# Mutations in a minibinder against UPF0178 protein GXZ67_03800

The target was UPF0178 protein GXZ67_03800.

Target sequence: MAGDEDNKPRILVDADGCPVVDAAISLAARHQLSCVLFCDTSHELEKIGAKTIVVDQGADSADFALANHIRHGDIVVTQDYGLAAMALAKKACVFNQDGRQYTADNIDMLLNVRYERSKQRRKTGRGSRIPKRTQEQDKSFYQSLHGHICQRDI

Starting binder sequence: MDEEEEIMELLRAFKRIESAKSDEEFEREVEEMKEFFKELEEGGLSEEVRIVMRLFRRLLRRLKKLINQ

Modelled complex:
Amino acid sequence: MAGDEDNKPRILVDADGCPVVDAAISLAARHQLSCVLFCDTSHELEKIGAKTIVVDQGADSADFALANHIRHGDIVVTQDYGLAAMALAKKACVFNQDGRQYTADNIDMLLNVRYERSKQRRKTGRGSRIPKRTQEQDKSFYQSLHGHICQRDI
Amino acid sequence: MDEEEEIMELLRAFKRIESAKSDEEFEREVEEMKEFFKELEEGGLSEEVRIVMRLFRRLLRRLKKLINQ
């Protein structure tokens, strides 16, 4: 009977507007894991070191394709709370673009900040400037996922 | 087959709630999701659907508290 070492998780990335695609690919290569990117046709993305699944923008979103690809233990990178909840239900490990891990215990608390920003935009009609992503956020994502992978018995 | 359709419909409904452009649209979409929850419970729940519904209920409760602040 084959051992657990042959069932390596993949890194599955919700790639539309994702600033950490290159970091995810680098981590996958470093740890000898597969990396799969999901995007719609308006954001077609081709990257060396990853397989890209492009979804027709009419019928289904890339989120649906990603959700249907998830296997137990996969690592999912997304900012979307609906997709994050579905990934948790499928026993995946879920991270946002800042390297924060979603869990069943914290997913609703993490909603707070994003909702307040969205509610502000709806009420005012003004686009508040989204804070520019910092080098510290990029490092935090990489370090968090790297630490997670190292702690697992992969 | 029906399980995957149920999960996809749950995700679609949640994304409509997230993209609501007015408080009226938000409340309408939340009520539609609650009605869908009742239909799913009547039909018997798989473990995966049950977990998704539990997590979505928590997210909806949090959203409702945030609206009332």

Every structure and binding effect described here was predicted by computation, not measured.

## V52→L

V52→L, in helix 3 of the binder, was expected to enhance affinity over the starting design. Valine had packed against target M86 and A89; leucine kept both and also reached A85, probably filling this nonpolar patch more fully. Binder E48 lost its salt bridge to target K90, and binder M8 shifted from target F64 to M86. This design became the template, the best so far and the basis for further mutations.

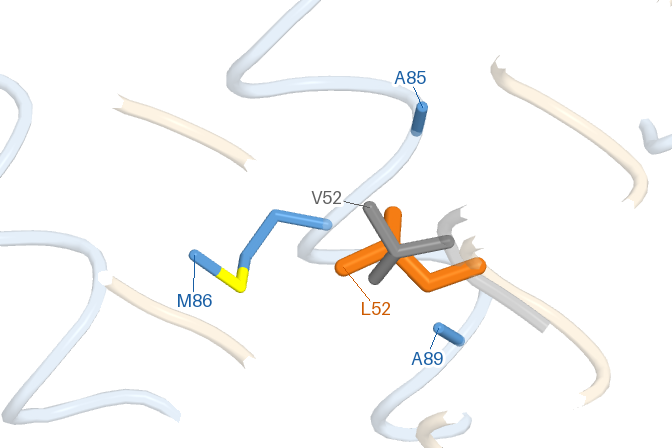
Binder V52→L beside target A85, M86 and A89, with the old side chain gray, the new one orange and target residues blue. Only one of the repeated predictions is pictured each time, with dashes for its possible hydrogen bonds; the text counts only contacts that most of the models share.

## F14→Y and F56→M

Predicted affinity stayed about level with F14→Y in helix 1 and F56→M in helix 3. Tyrosine rested on target G82 as phenylalanine had, whereas methionine gave up the packing of binder F56 against target G82 and A85. That packing appeared dispensable, unless the tyrosine compensated. The template was unchanged.

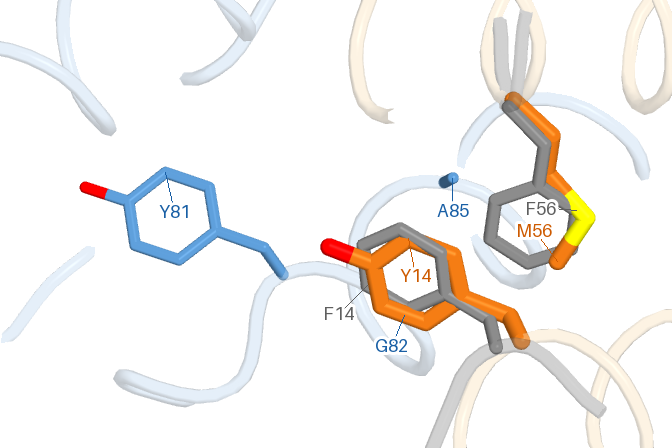
Binder F14→Y and F56→M near target Y81, G82 and A85.

## L11→Y and L66→I

L11→Y in helix 1 and L66→I in helix 3 produced a predicted gain, and both entered the template. Tyrosine kept leucine's contacts with target F64, G82 and M86 and added packing and a hydrogen bond to D63, a plausible match for a ring with a polar tip. Isoleucine stayed on target N112 and Y115 and added E116, while its backbone hydrogen bond moved from target Y115 to K119. Binder E4 and the A20 backbone also gained hydrogen bonds to target N68 and R122, respectively. Neither mutation could be credited alone.

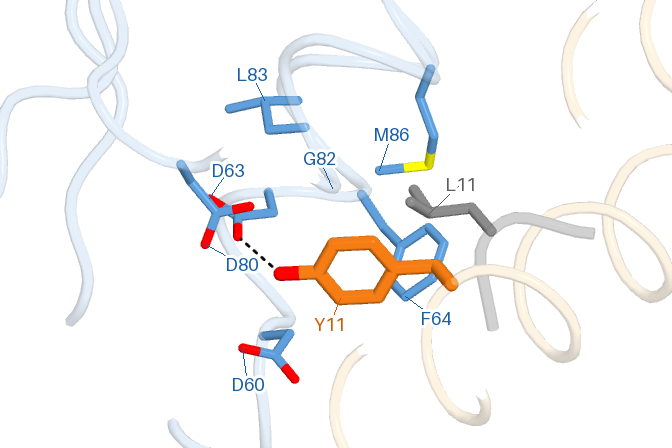
Binder L11→Y among target D63, F64, G82 and M86.

## E48→T and R62→E

The helix 3 pair E48→T and R62→E left predicted affinity about the same. Threonine retained target A89 but lost the packing and salt bridge with K90. Glutamate preserved arginine's hydrogen bond to target N112 while placing a negative charge near D108. Both seemingly unfavorable charge changes were tolerated, but neither was adopted.

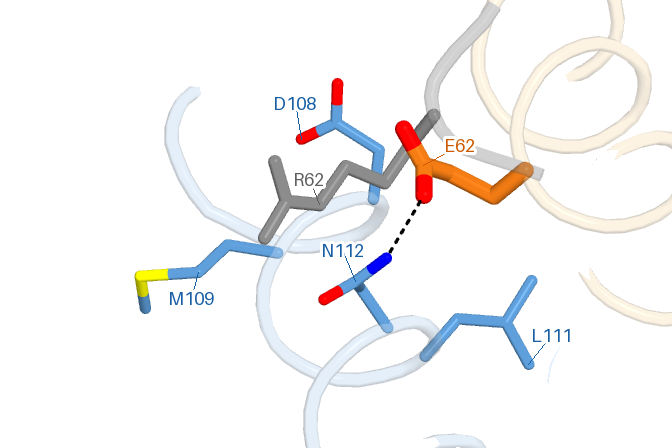
Binder R62→E near target D108, L111 and N112.

## E47→D

E47→D was expected to have little effect on affinity and was not kept. This helix 3 glutamate had only grazed target K91, and the shorter aspartate made no lasting contact. The backbone hydrogen bond from binder A20 to target R122 also disappeared, without evident cost.

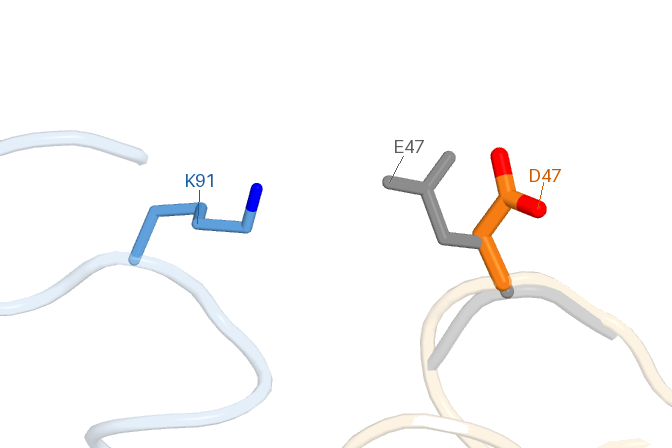
Binder E47→D near target K91.

## R62→A

With R62→A, predicted affinity hardly moved. Arginine had lain against target D108, L111 and N112 and hydrogen-bonded to N112, whereas alanine touched only D108. The long side chain therefore seemed to contribute little overall. The template retained arginine.

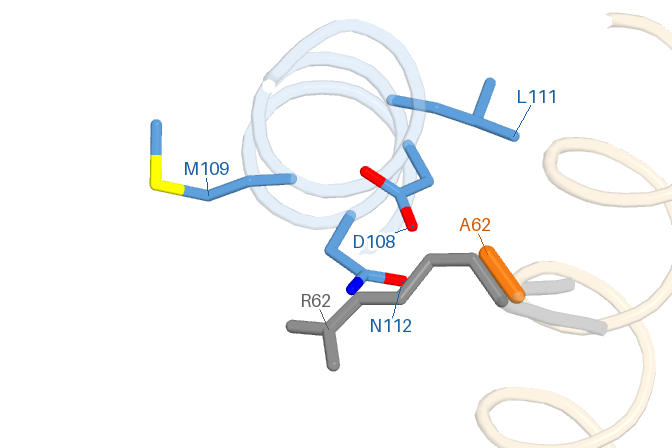
Binder R62→A facing target D108, L111 and N112.

## R62→A and L63→F

Combining R62→A with its helix 3 neighbor L63→F gave neither a predicted gain nor a loss. Alanine again reached only target D108, and phenylalanine met the same target residues as leucine, L111 and Y115. The larger ring found no additional partner, and the template stood.

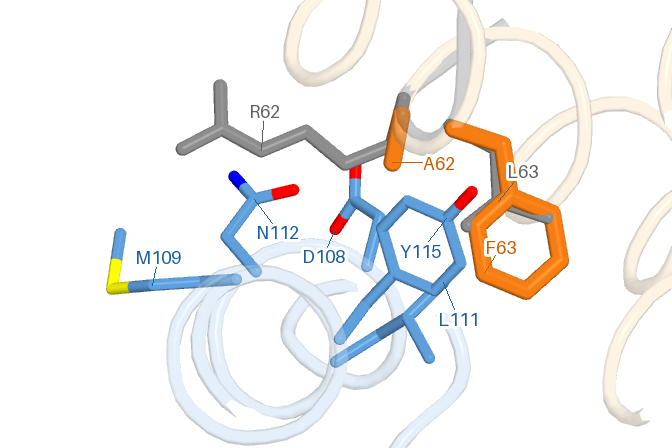
Binder R62→A and L63→F beside target D108, L111, N112 and Y115.

## K21→M and I51→T

Predicted affinity was largely unaffected by K21→M in a loop and I51→T in helix 3. Lysine had only brushed target R122, and methionine had no stable partner. Threonine took over isoleucine's contact with target A89, suggesting that a smaller, more polar residue sufficed there. Neither mutation was retained.

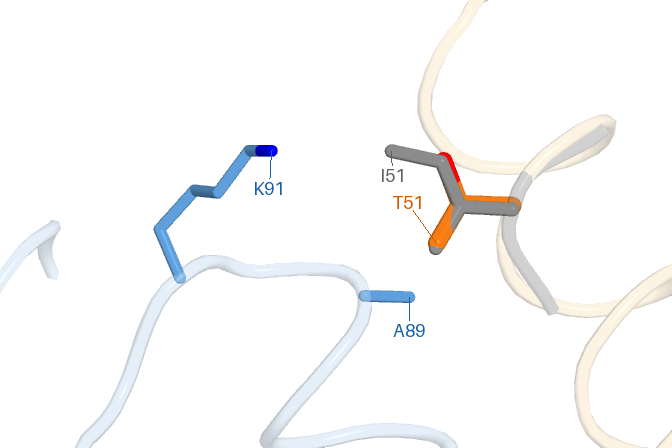
Binder I51→T near target A89 and K91.

## D23→G and L59→Y

Predicted affinity fell with D23→G in helix 2 and L59→Y in helix 3, and both were discarded. Glycine removed salt bridges to target R122 and K123. Tyrosine kept target L111 but traded I107 and D108 for Y81, and binder Y11 lost its hydrogen bond to target D63. Lost charge pairing, a more flexible helix or crowding by the ring could each have contributed.

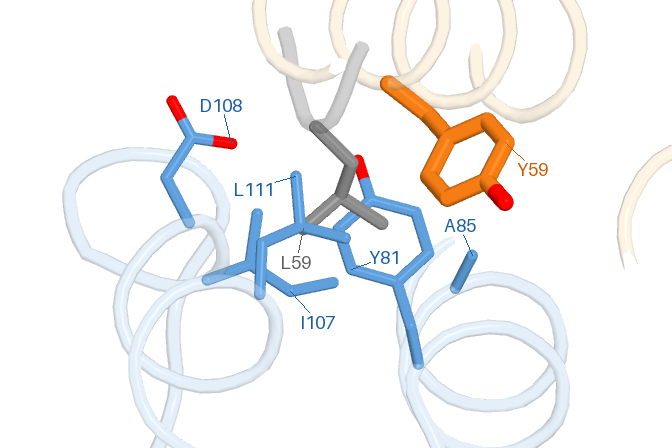
Binder L59→Y among target Y81, I107, D108 and L111.

## Y11→H and L52→Q

Y11→H with L52→Q was expected to reduce affinity greatly. In the template, these residues flanked target M86, with tyrosine also engaging target D63, F64 and G82, and leucine A85 and A89. The new design could not be placed reliably, so its contacts were unknown. More polar side chains probably suited this largely nonpolar surface poorly, although their effects were not separated. Both were dropped.

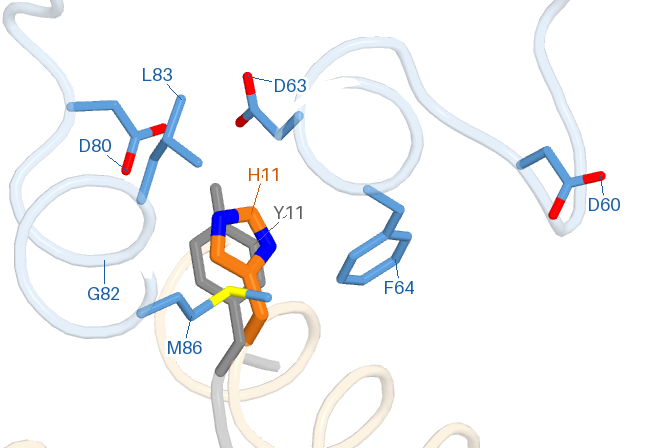
Binder Y11→H with target D63, F64, G82 and M86.

## L55→D

L55→D, in helix 3, caused a large predicted loss and was rejected. Leucine had sat against target A85, L88 and A104, while the aspartate design had no dependable binding geometry. The likely cause was a short, charged side chain facing a nonpolar patch, where it would shed water without gaining a compensating partner.

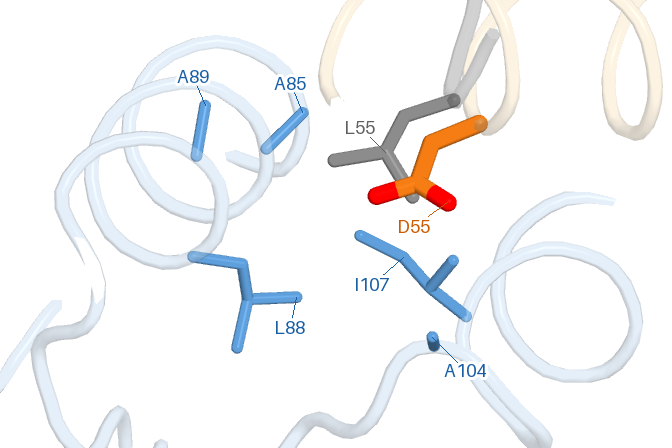
Binder L55→D with target A85, L88 and A104.

## A20→I and R58→K

Predicted affinity fell sharply with A20→I in the loop and R58→K in helix 3. Position 20 lost its backbone hydrogen bond to target R122. Lysine kept arginine's hydrogen bonds to the backbone of target A104 and D105, but packed against D108 without the salt bridge. Binder L55 also lost target L88, and binder F56 lost target G82 and A85, suggesting a wider disturbance that this design alone could not assign to either mutation. The template was kept.

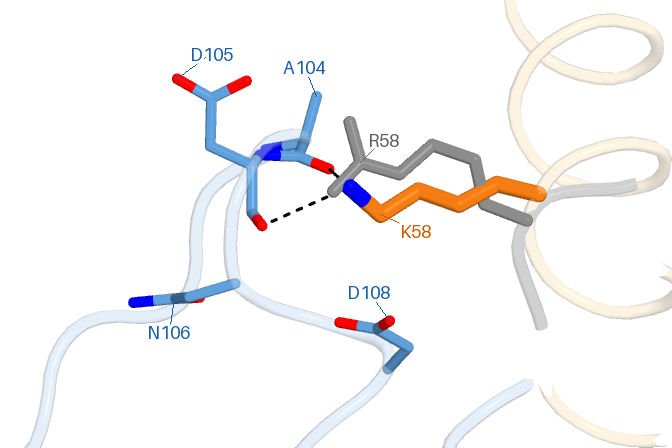
Binder R58→K beside target A104, D105 and D108.

## L55→D and L63→F

Pairing L55→D with L63→F was expected to reduce affinity severely, and neither was adopted. No trustworthy complex emerged to compare with the two leucines' nonpolar contacts. Because L63→F had been tolerated alongside R62→A, and L55→D had been damaging alone, the aspartate was the probable cause.

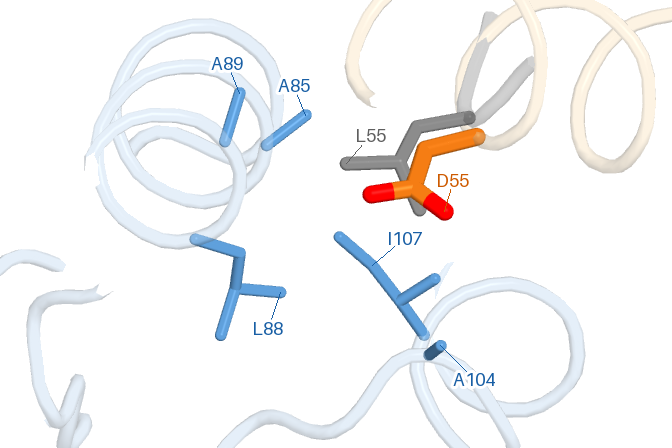
Binder L55→D with target A85, L88, A89, A104 and I107.

## E4→D and R62→P

E4→D in helix 1 and R62→P in helix 3 made little difference to predicted affinity. Aspartate exchanged a hydrogen bond to target N68 for a salt bridge with K90. Proline touched target L111 and N112 but lost D108 and the N112 hydrogen bond, while binder K65 gained one to N112. Proline usually strains a helix, so the new contacts may have offset a cost. Neither mutation was carried forward.

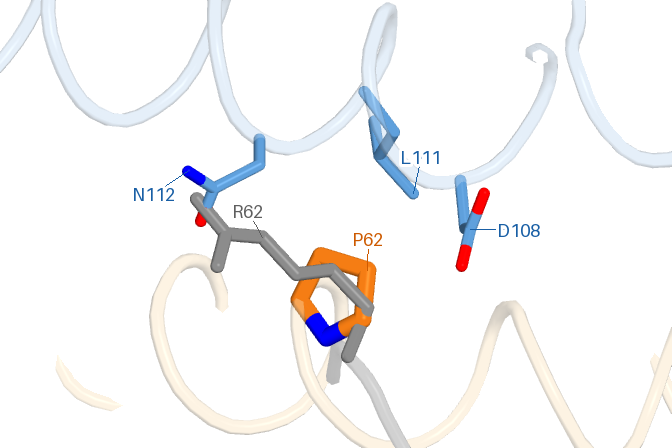
Binder R62→P near target D108, L111 and N112, with the old binder laid onto the new pose.

## K15→Y and K21→D

Predicted affinity held roughly steady with K15→Y in helix 1 and K21→D in the loop. Tyrosine replaced a salt bridge to target D80 with packing against A59, and aspartate lost lysine's marginal contact with target R122. The salt bridge thus seemed replaceable. The template remained as before.

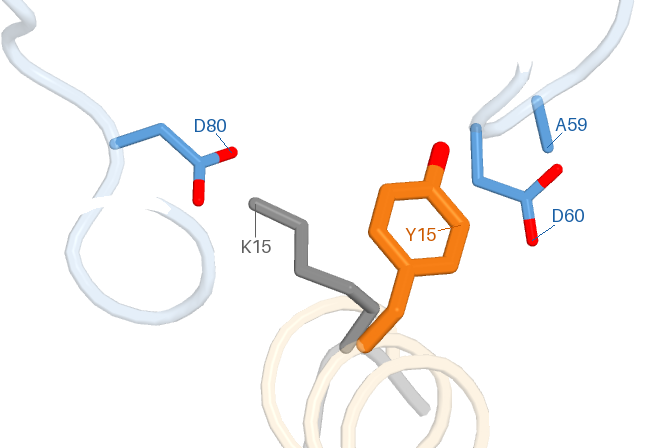
Binder K15→Y near target A59, D60 and D80.

## M8→R and E18→W

Predicted affinity rose with M8→R and E18→W, both in helix 1, and this design became the template. Arginine packed against target F64 as methionine had. Glutamate had scarcely reached target Y81, whereas tryptophan lay against Y81, L111, R114, Y115 and S118, with a hydrogen bond to S118 and a backbone hydrogen bond to R122. The broad ring offered a plausible explanation, but the paired change did not establish which mutation was responsible.

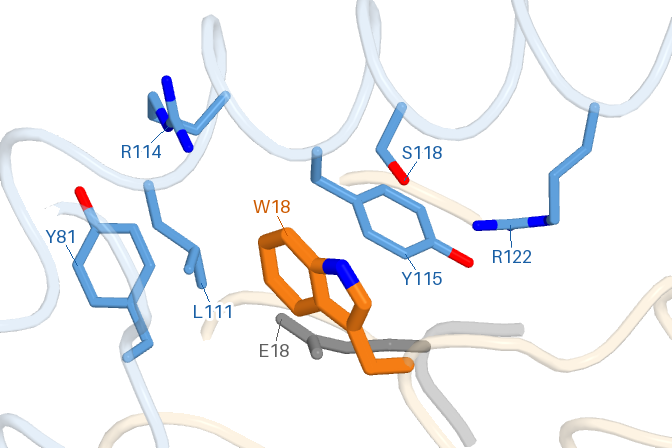
Binder E18→W among target Y81, L111, R114, Y115, S118 and R122.

## A20→M and R62→E

A20→M with R62→E brought a large predicted loss, and both were dropped. Methionine lost the loop's backbone hydrogen bond to target R122, and binder W18 lost target R114 and Y115. Glutamate gained a hydrogen bond to target N112 but sat near the like-charged D108. Since R62→E had been tolerated earlier, suspicion fell on the bulkier residue at position 20. The missing R122 bond alone was an insufficient explanation, having also vanished in neutral designs.

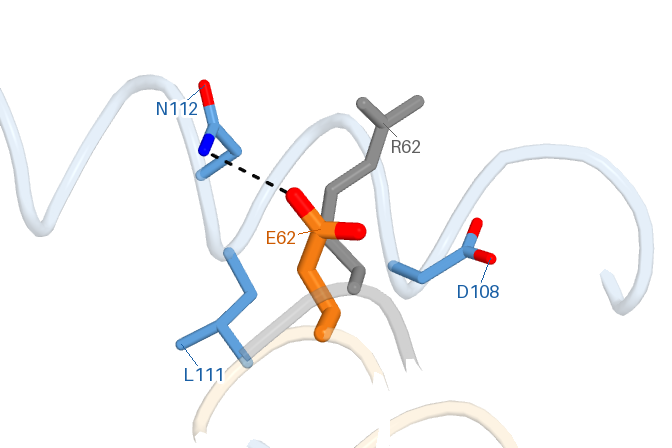
Binder R62→E beside target D108, L111 and N112.

## R58→K

On its own, R58→K was expected to leave affinity about the same, and the template kept arginine. Lysine lost the salt bridge to target D108 but still packed there, and hydrogen-bonded to the backbone of target A104 as well as D105. Although the template had since changed, this pointed to A20→I as the main liability in the earlier pair.

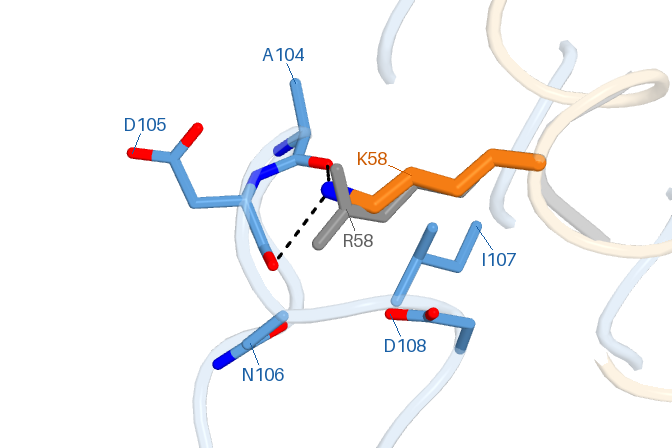
Binder R58→K near target A104, D105 and D108.

## W18→E and R62→A

W18→E with R62→A produced no clear change in predicted affinity and was not adopted. Glutamate surrendered the extensive tryptophan contacts and only skimmed target Y81, while alanine kept target D108 but lost L111. The contacts did not explain this tolerance. It cast doubt on tryptophan as the sole source of the earlier gain and left open a role for M8→R.

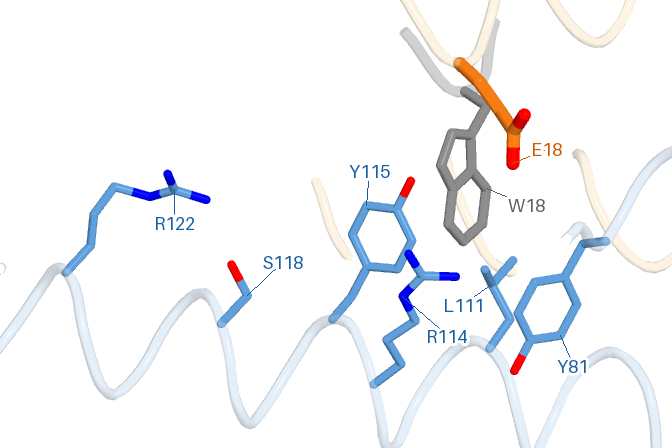
Binder W18→E facing target Y81, L111, R114, Y115, S118 and R122.

## Final design: M8→R, L11→Y, E18→W, V52→L and L66→I

The best design carried these five mutations. Its predicted affinity was far above that of the starting binder, and its interface was modelled with confidence.

Final binder sequence: MDEEEEIRELYRAFKRIWSAKSDEEFEREVEEMKEFFKELEEGGLSEEVRILMRLFRRLLRRLKKIINQ

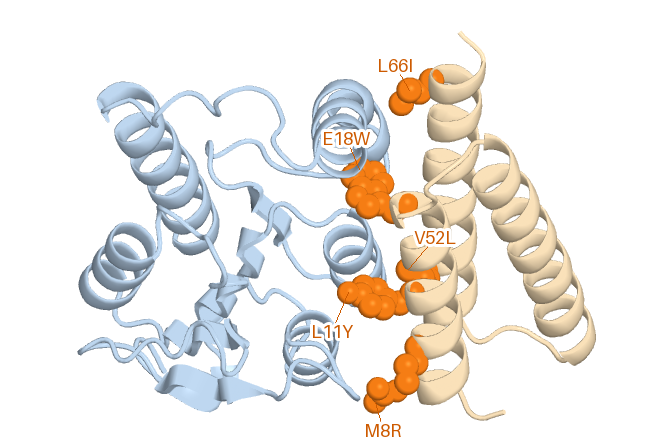
The final complex, with the target pale blue, the binder pale orange and side chains that differ from the start as orange spheres.

## What the predictions favored

The predictions favored nonpolar packing from binder helices 1 and 3. The clearest evidence supported leucine at binder position 52, against target A85, M86 and A89, and at 55, against target A85, L88 and A104. Binder L59, L63, I66 and I67 extended this face toward target L111 and Y115. Tyrosine at binder position 11 combined packing against target G82 and M86 with a hydrogen bond to D63. Like binder R8, W18 and I66, however, it was favored only as part of a pair, and W18 appeared replaceable despite its broad contacts.

Binder position 58 accepted arginine or lysine, both donating hydrogen bonds to the target backbone. Positions 21, 47 and 62 were permissive, and several salt bridges proved dispensable. The predictions argued most directly against aspartate at 55 and, by inference, against bulky replacements for alanine at 20. They also disfavored Y11→H with L52→Q and, less strongly, D23→G with L59→Y.